The target is a DUF309 domain-containing protein from Paracoccaceae.

Target sequence: MPPHAYVPGQTPRHDASLFAVLHGSVRPGMDAEALARTEAWRAGLHFLRAGYFWEAHEALEPVWMQIAPNSPARHLVQALIQAANAGLKLRMRRPCATLRLCDLAAAHLAGCGAGPVMGLDPADLEPVIAGFRHEAQTQLAQNAI

Starting binder: GVSLEEFFKSPEELERFLERMYKGQEDIYEKFMEEKIKDLSPEEKEEVVRQLDRGVMRKMKEEIYNN

Backbone model:
Amino acid sequence: MPPHAYVPGQTPRHDASLFAVLHGSVRPGMDAEALARTEAWRAGLHFLRAGYFWEAHEALEPVWMQIAPNSPARHLVQALIQAANAGLKLRMRRPCATLRLCDLAAAHLAGCGAGPVMGLDPADLEPVIAGFRHEAQTQLAQNAI
Amino acid sequence: GVSLEEFFKSPEELERFLERMYKGQEDIYEKFMEEKIKDLSPEEKEEVVRQLDRGVMRKMKEEIYNN
Repeated sequence: MPPHAYVPGQTPRHDASLFAVLHGSVRPGMDAEALARTEAWRAGLHFLRAGYFWEAHEALEPVWMQIAPNSPARHLVQALIQAANAGLKLRMRRPCATLRLCDLAAAHLAGCGAGPVMGLDPADLEPVIAGFRHEAQTQLAQNAI
Repeated sequence: GVSLEEFFKSPEELERFLERMYKGQEDIYEKFMEEKIKDLSPEEKEEVVRQLDRGVMRKMKEEIYNN
């Protein structure tokens, strides 16, 4: 677990080497099932759940790069990355960006189809996105006052 | 080697294409494969797709730093 969640402008940057082991867990030629067993995938999901949004993005990048375009797995991983970006913007108190990123994550979820993808039910991300959307709307209401 | 830019009339056209890919418009990718790069070797197609993916990833990373 990294020592803190990185929030640009608020917390220190991590050492560039922090993610080398995670990135190295992803190898050329892995299919979606193999990718779902990597440390990068498992850490990326854990970071997202723990509110380590920048770190979730970093961990999931190599996973996304190994999946072909126009596949449910590619859509799912992009939805996870964009949900992480939305969470990050929420912590940065950027609610308009948060809402836009929530819309983008939802659009990619629609591309996942029904049923589990990489061991994850795409519908399980819906409450996460809805929660970020709600918090962003609260921030907008606060800014209007 | 082959360069992604060769298949677009301008940098602006490429950026619009990447934006549509980023937003998840699946038909645009299949149309590109069918109409622009179908005659390339498998190795050349892989390189073009790799460059396309780098462009989409760049847009995702830029979200960290954009307002």

All structures and changes in binding described here are computed, not measured.

## Trial 1: Y29L/K61L

Y29L/K61L is predicted to destabilize the complex severely. In the starting binder, Tyr29 on helix 2 rests against the target's Pro69 and Asn70, and Lys61 on helix 3 forms salt bridges with the target's Glu58 and Glu61. The mutant cannot be placed reliably, so its contacts are unknown. Leucine cannot pair with those acids, which may matter, but the effects of the two mutations are not separable.

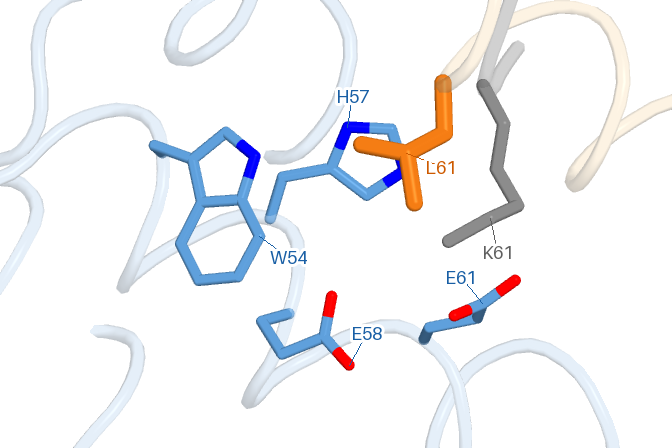
K61L beside target Trp54, His57, Glu58 and Glu61, with the old side chain in gray, the new one in orange and target residues in blue. In every panel, a dashed line is a polar contact in that particular model; only those that persist from model to model count as bonds in the text.

## Trial 2: K61M/E63A

With K61M/E63A, the binder is expected to grip far more loosely than the running best, still the starting design. Again no trustworthy pose emerges. Methionine removes the charge of Lys61, while alanine removes the helix 3 glutamate that pairs with target Arg100 and lies against target Asn85 and Leu101. Either loss could be responsible.

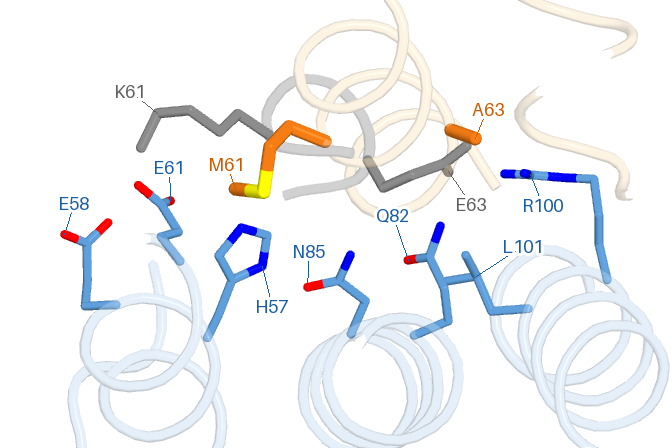
K61M/E63A laid onto the earlier design's pose, near target Glu58, Glu61, Asn85 and Arg100.

## Trial 3: V56H

For V56H, the prediction is much worse than for the running best. Val56 on helix 3 sits against target Trp64. Histidine keeps that contact and adds a hydrogen bond to target Gln78, but the binder's Met57, Met60 and Glu63 lose their packing on target Met65, Ile81 and Asn85, respectively. The larger ring probably disturbs how the helix seats.

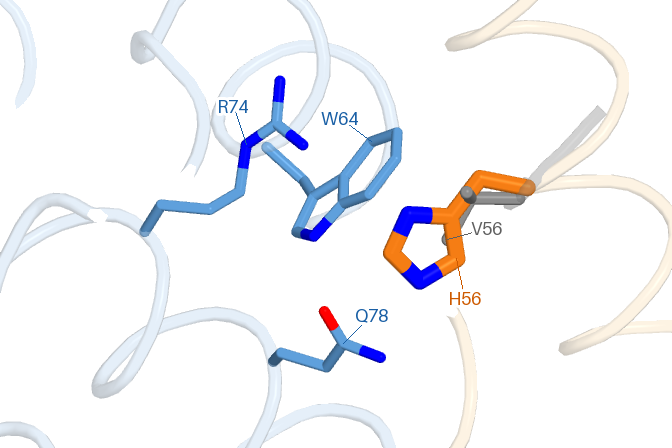
V56H with target Trp64, Arg74 and Gln78.

## Trial 4: E26F/K61F

Against the target, the modelled E26F/K61F form performs far worse than the running best. Glu26 on helix 2 hydrogen-bonds to the target's Asn70 and His75, and Lys61 faces the target's acidic patch. Phenylalanine puts a nonpolar ring at both polar sites, and the resulting pose is too uncertain to read. Every variant lacking Lys61 so far has this problem, suggesting that its charge matters, though each also carries another mutation.

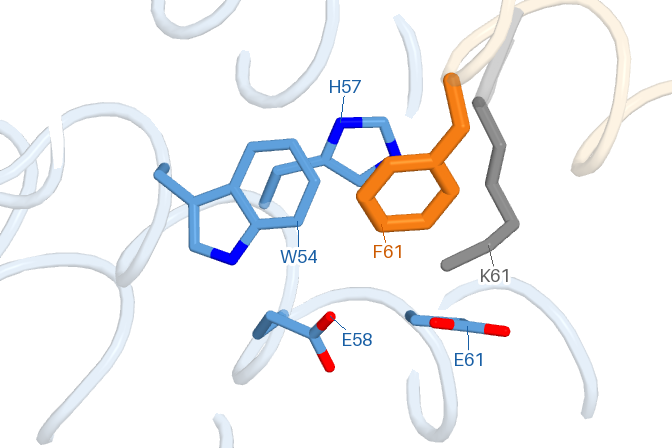
K61F with target Trp54, His57, Glu58 and Glu61.

## Trial 5: E26N

Carrying E26N, the binder is predicted to attach more firmly. Asparagine preserves the glutamate's contacts with target Asn70 and its hydrogen bond to target His75, and now also packs against that histidine. A shorter polar side chain seems to fit this spot more snugly. The E26N design becomes the running best.

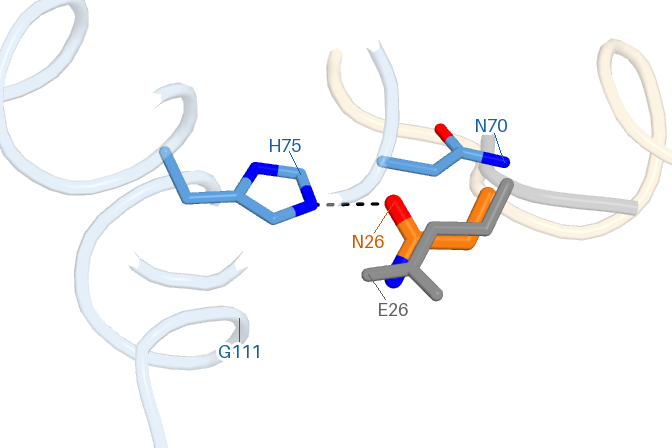
E26N with target Asn70, His75 and Gly111.

## Trial 6: K23P/Y65V

K23P/Y65V greatly destabilizes the computed complex. Lys23 on helix 1 lies against target Leu104, whereas proline makes a backbone hydrogen bond to target His108 instead. Near the binder's C-terminus, Tyr65 hydrogen-bonds to target Trp54, while valine only grazes target Lys89.

Some new contacts form, but the binder's Tyr22 and Asn26 lose backbone hydrogen bonds to target His108 and Asn70. Proline may distort the helix, and losing the tyrosine may add to the cost.

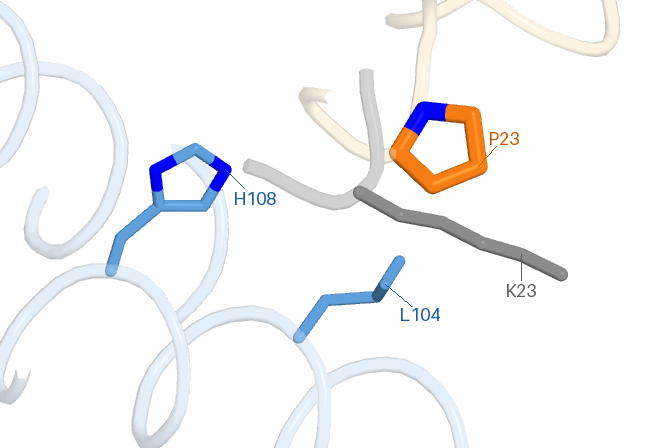
K23P with target Leu104 and His108.

## Trial 7: Y29L/D53Q

Once Y29L/D53Q is made, the predicted grip is far looser than that of the running best. Asp53 on helix 3 forms a salt bridge with target Arg74. Neutral glutamine loses it, although packing on target Trp64 and Met65 remains. Leu29 reaches target Pro69 but no longer Asn70, and the binder's Val49 comes off Pro69. The missing charge pair is a plausible cause, though it is not tested alone here.

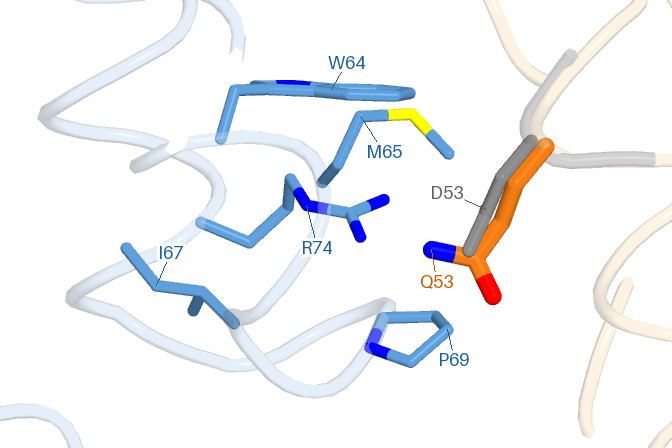
D53Q with target Trp64, Met65, Pro69 and Arg74.

## Trial 8: Y29L/V49I

Y29L/V49I comes out better than the running best in the prediction. Leu29 covers target Pro69 and Asn70 as tyrosine did, and Ile49 on helix 3 takes over valine's contact with Pro69. The binder's Asn26 also gains a hydrogen bond to the backbone of target Asn70.

The two aliphatic side chains may fit better around this target loop, though neither can be credited alone. Leu29 is evidently tolerated, which points to its partner mutations in trials 1 and 7. Both mutations join the running best.

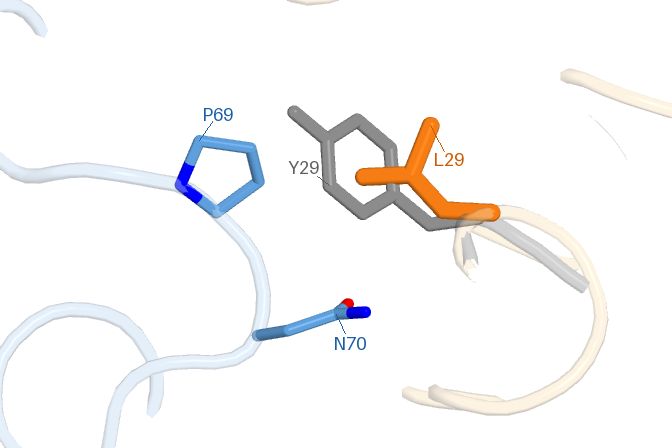
Y29L with target Pro69 and Asn70.

## Trial 9: D53N

The D53N form is computed to perform worse than the running best. Asparagine still packs on target Trp64 and also touches Met65, but the salt bridge to target Arg74 becomes a neutral hydrogen bond. The binder's Asn26 and Asn66 also lose hydrogen bonds, to target Asn70 and Lys89. Since asparagine is nearly the same size as aspartate, the negative charge appears to be what counts.

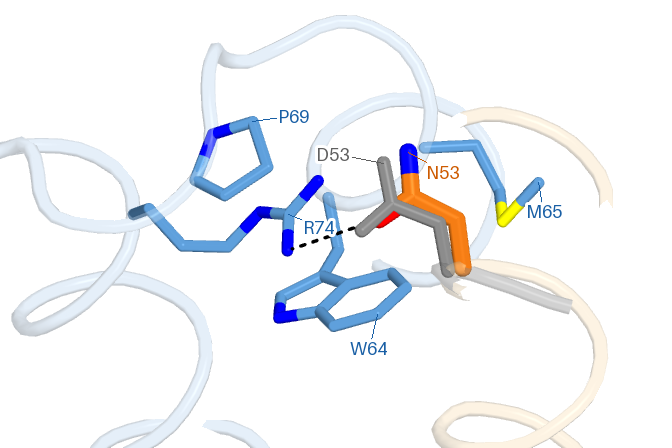
D53N with target Trp64, Met65, Pro69 and Arg74.

## Trial 10: D53Y

With D53Y, the binder is expected to attach much less firmly. Tyrosine spreads over the target's Trp64, Met65, Pro69 and Arg74, but gives up the salt bridge. The binder's Asn26 and Leu29 both stop packing on target Asn70, and Asn26 loses its bond to that residue's backbone. The ring probably crowds the loop away from helix 2, compounding the loss of charge.

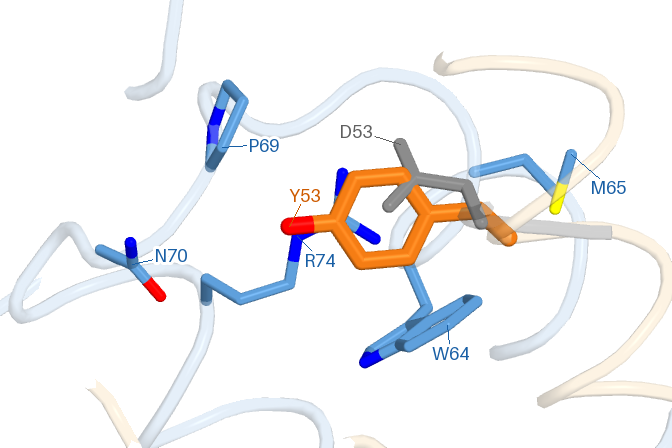
D53Y with target Trp64, Met65, Pro69, Asn70 and Arg74.

## Trial 11: R20E/I64R

R20E/I64R is predicted to stabilize the complex. Position 20 on helix 1 has no lasting contact with the target as either arginine or glutamate. At the end of helix 3, Ile64 lies against the target's Trp54, His57, Asn85 and Leu88. Arginine keeps all of these except Asn85 and adds salt bridges to target Glu58 and Glu61. The binder's Met60 also gains a backbone hydrogen bond to target His57.

Arginine's long stem can stand in for a hydrophobic side chain while its tip reaches the acids. That makes I64R the likelier contributor, although it is not tested without R20E. Both are carried into the running best.

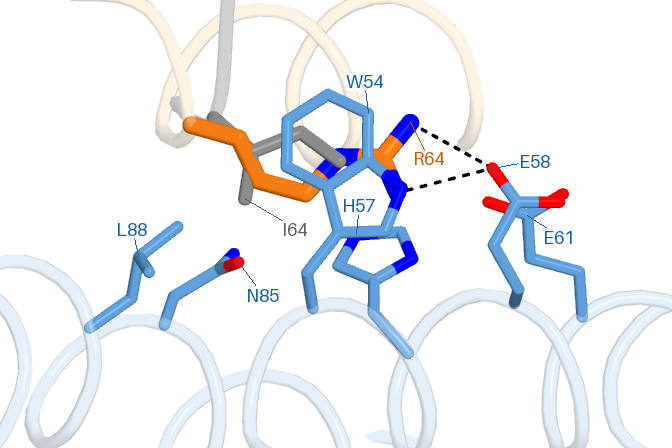
I64R with target Trp54, His57, Glu58, Glu61, Asn85 and Leu88.

## Trial 12: D53Y/E63R

After D53Y/E63R, the modelled grip is far looser than that of the running best. Tyr53 again trades the salt bridge with target Arg74 for broader packing, and the binder's contacts with target Pro69 and Asn70 suffer. Arg63 only brushes target Lys89, losing the glutamate's pairing with Arg100 and its packing on Asn85 and Leu101. A positive charge should suit that basic patch poorly, but D53Y is very costly by itself, so the share due to E63R is unclear.

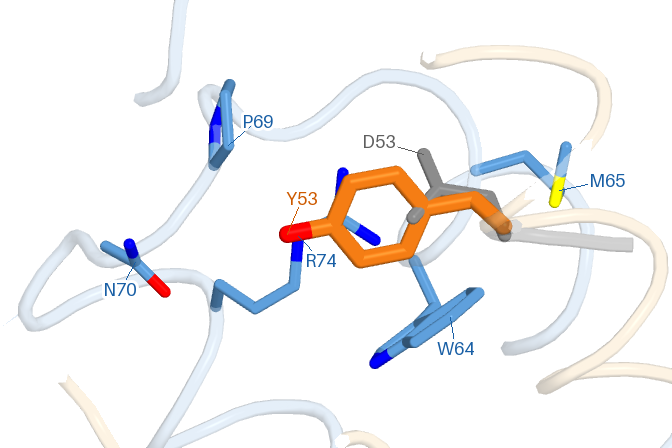
D53Y with target Trp64, Met65, Pro69, Asn70 and Arg74.

## Trial 13: E30R

E30R is predicted to do worse than the running best. Position 30 on helix 2 only skims target Asn70, before and after the mutation. The binder's Asn26 loses its hydrogen bond to the backbone of Asn70, but the contacts otherwise offer little explanation.

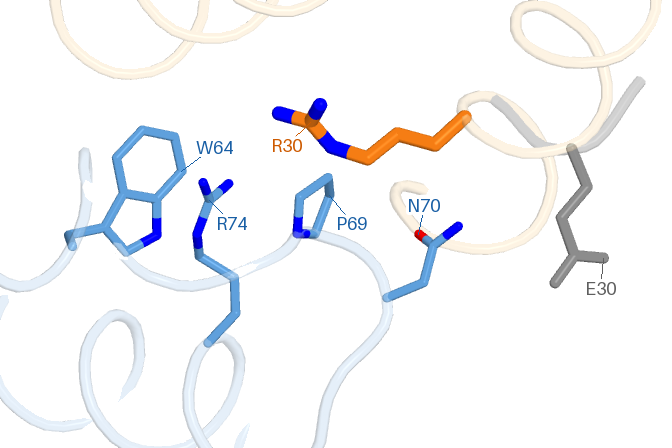
E30R, with the old binder laid onto the new pose, near target Trp64, Pro69, Asn70 and Arg74.

## Trial 14: N26D

In the calculation, the N26D form performs on a par with the running best. Aspartate keeps the hydrogen bond to target His75 and most of the contact with Asn70, although it cannot donate a hydrogen bond to that residue's backbone. The tie suggests that the gain over glutamate in trial 5 comes from shorter length more than from removing the charge. Asn26 stays.

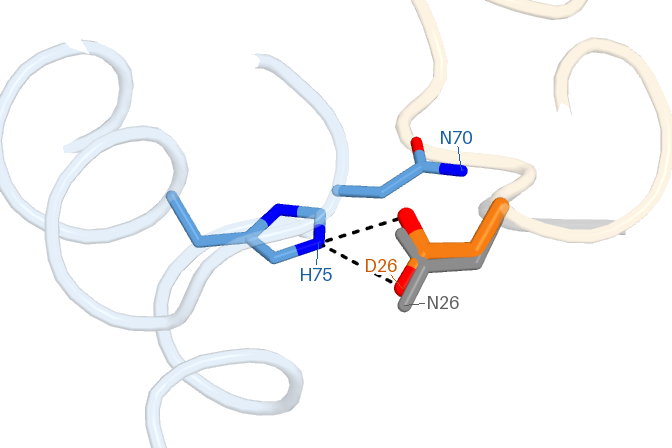
N26D with target Asn70 and His75.

## Trial 15: K23L

Carrying K23L, the binder is expected to attach about as firmly as before. In the running best, Lys23 makes only glancing contact with the target's Leu104, Ala107 and His108, and leucine does the same. The position seems too peripheral for added hydrophobicity to help, and Lys23 is retained.

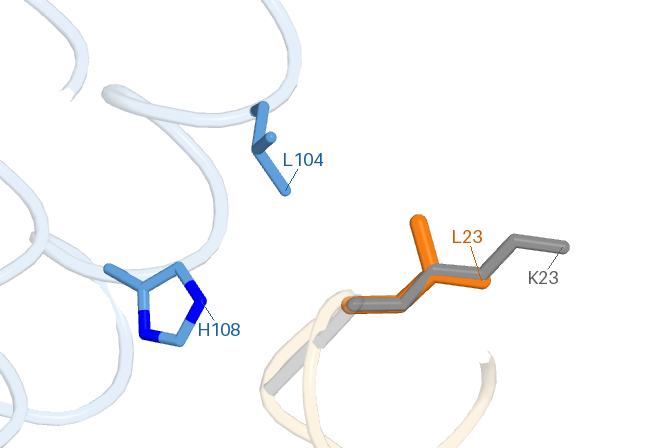
K23L with target Leu104 and His108.

## Trial 16: Q25Y/V56F

Q25Y/V56F strongly destabilizes the predicted complex. Gln25, in the loop after helix 1, just reaches target Asn70, while tyrosine there makes no consistent contact. Phe56 keeps valine's packing on target Trp64 and extends to Gln78. The binder's Tyr22 loses its hydrogen bonds to target Gln78 and Gln82, along with its packing on Gln82. Together with V56H, this suggests crowding at position 56, though Q25Y may contribute.

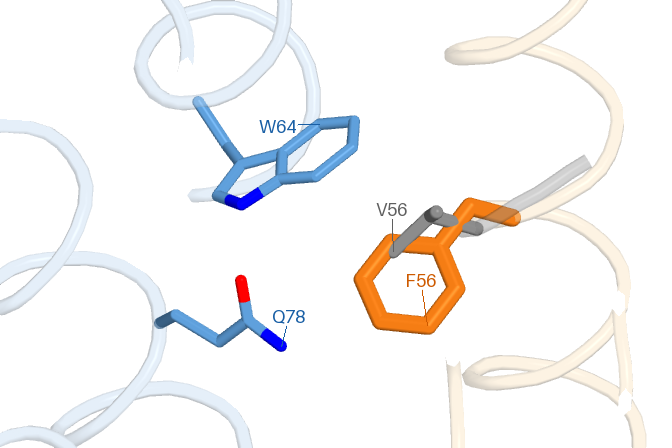
V56F with target Trp64 and Gln78.

## Trial 17: E30D/I49V

With E30D/I49V, the computed grip is about as tight as that of the running best. Asp30 turns a marginal contact with target Asn70 into a hydrogen bond, and Val49 sits on target Pro69 as isoleucine did. The binder's Glu63 stops packing on target Asn85. Either both mutations matter little or their effects cancel, and neither is kept.

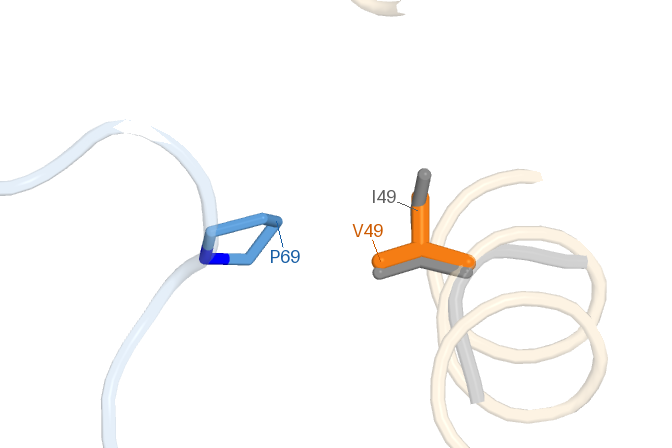
I49V with target Pro69.

## Trial 18: V56E

For V56E, the prediction is worse than for the running best. Glutamate stays against target Trp64 and hydrogen-bonds to Gln78, but the binder's Tyr22 loses its own backbone bond to Gln78 and its packing on target Gln82. Asn26 in the binder also loses its bond to the backbone of target Asn70. Like histidine and phenylalanine, glutamate reaches Gln78, apparently at the expense of contacts elsewhere.

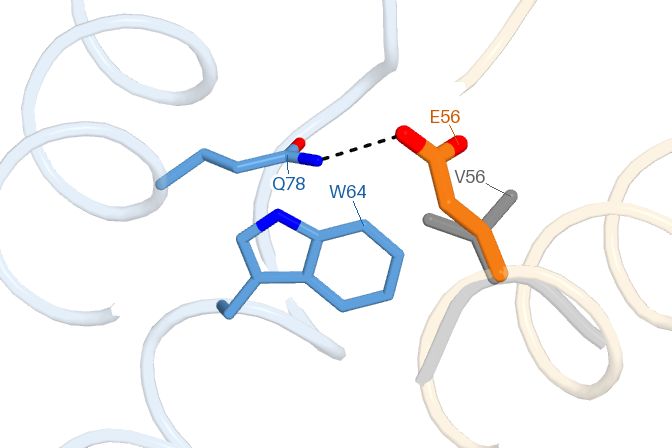
V56E with target Trp64 and Gln78.

## The best design

The best design overall comes from trial 11 and carries R20E/E26N/Y29L/V49I/I64R. It is predicted to bind far better than the starting design, with a confidently modelled interface.

Final binder: GVSLEEFFKSPEELERFLEEMYKGQNDILEKFMEEKIKDLSPEEKEEVIRQLDRGVMRKMKEERYNN

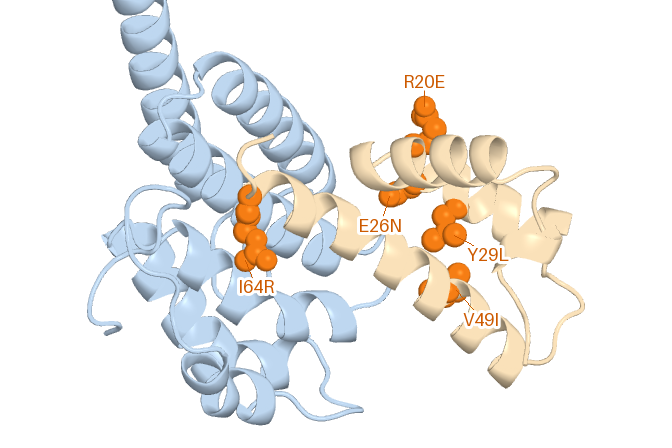
The final complex, with the target in pale blue, the binder in pale orange and side chains that differ from the start as orange spheres.

## What the target wants

Binder helix 3 carries most of the interface, and the predictions favor matching the target's charges along it. The clearest case is Asp53 opposite target Arg74, where even the similar asparagine falls short. Lys61 and Arg64 facing target Glu58 and Glu61, and Glu63 facing target Arg100, are also favored, although that evidence comes from paired mutations.

Between these charges, the models favor a compact valine at position 56 against target Trp64. Met57 and Met60 supply further packing around that tryptophan, and Tyr22 on helix 1 holds target Gln78, Gln82, Leu104 and His108. These three binder residues are never mutated, so their importance is inferred from their contacts.

At the target's Pro69 and Asn70 loop, the predictions favor a short polar residue, asparagine or aspartate, at binder position 26, with leucine at 29 and isoleucine or perhaps valine at 49.

The predictions disfavor neutral or bulky residues at 53, larger side chains at 56 and arginine at 30. Less certainly, they also disfavor nonpolar residues at 61, loss of the acid at 63 and proline at 23. An extra contact at the mutated position is a poor guide when it displaces neighbors such as the binder's Tyr22 or Asn26.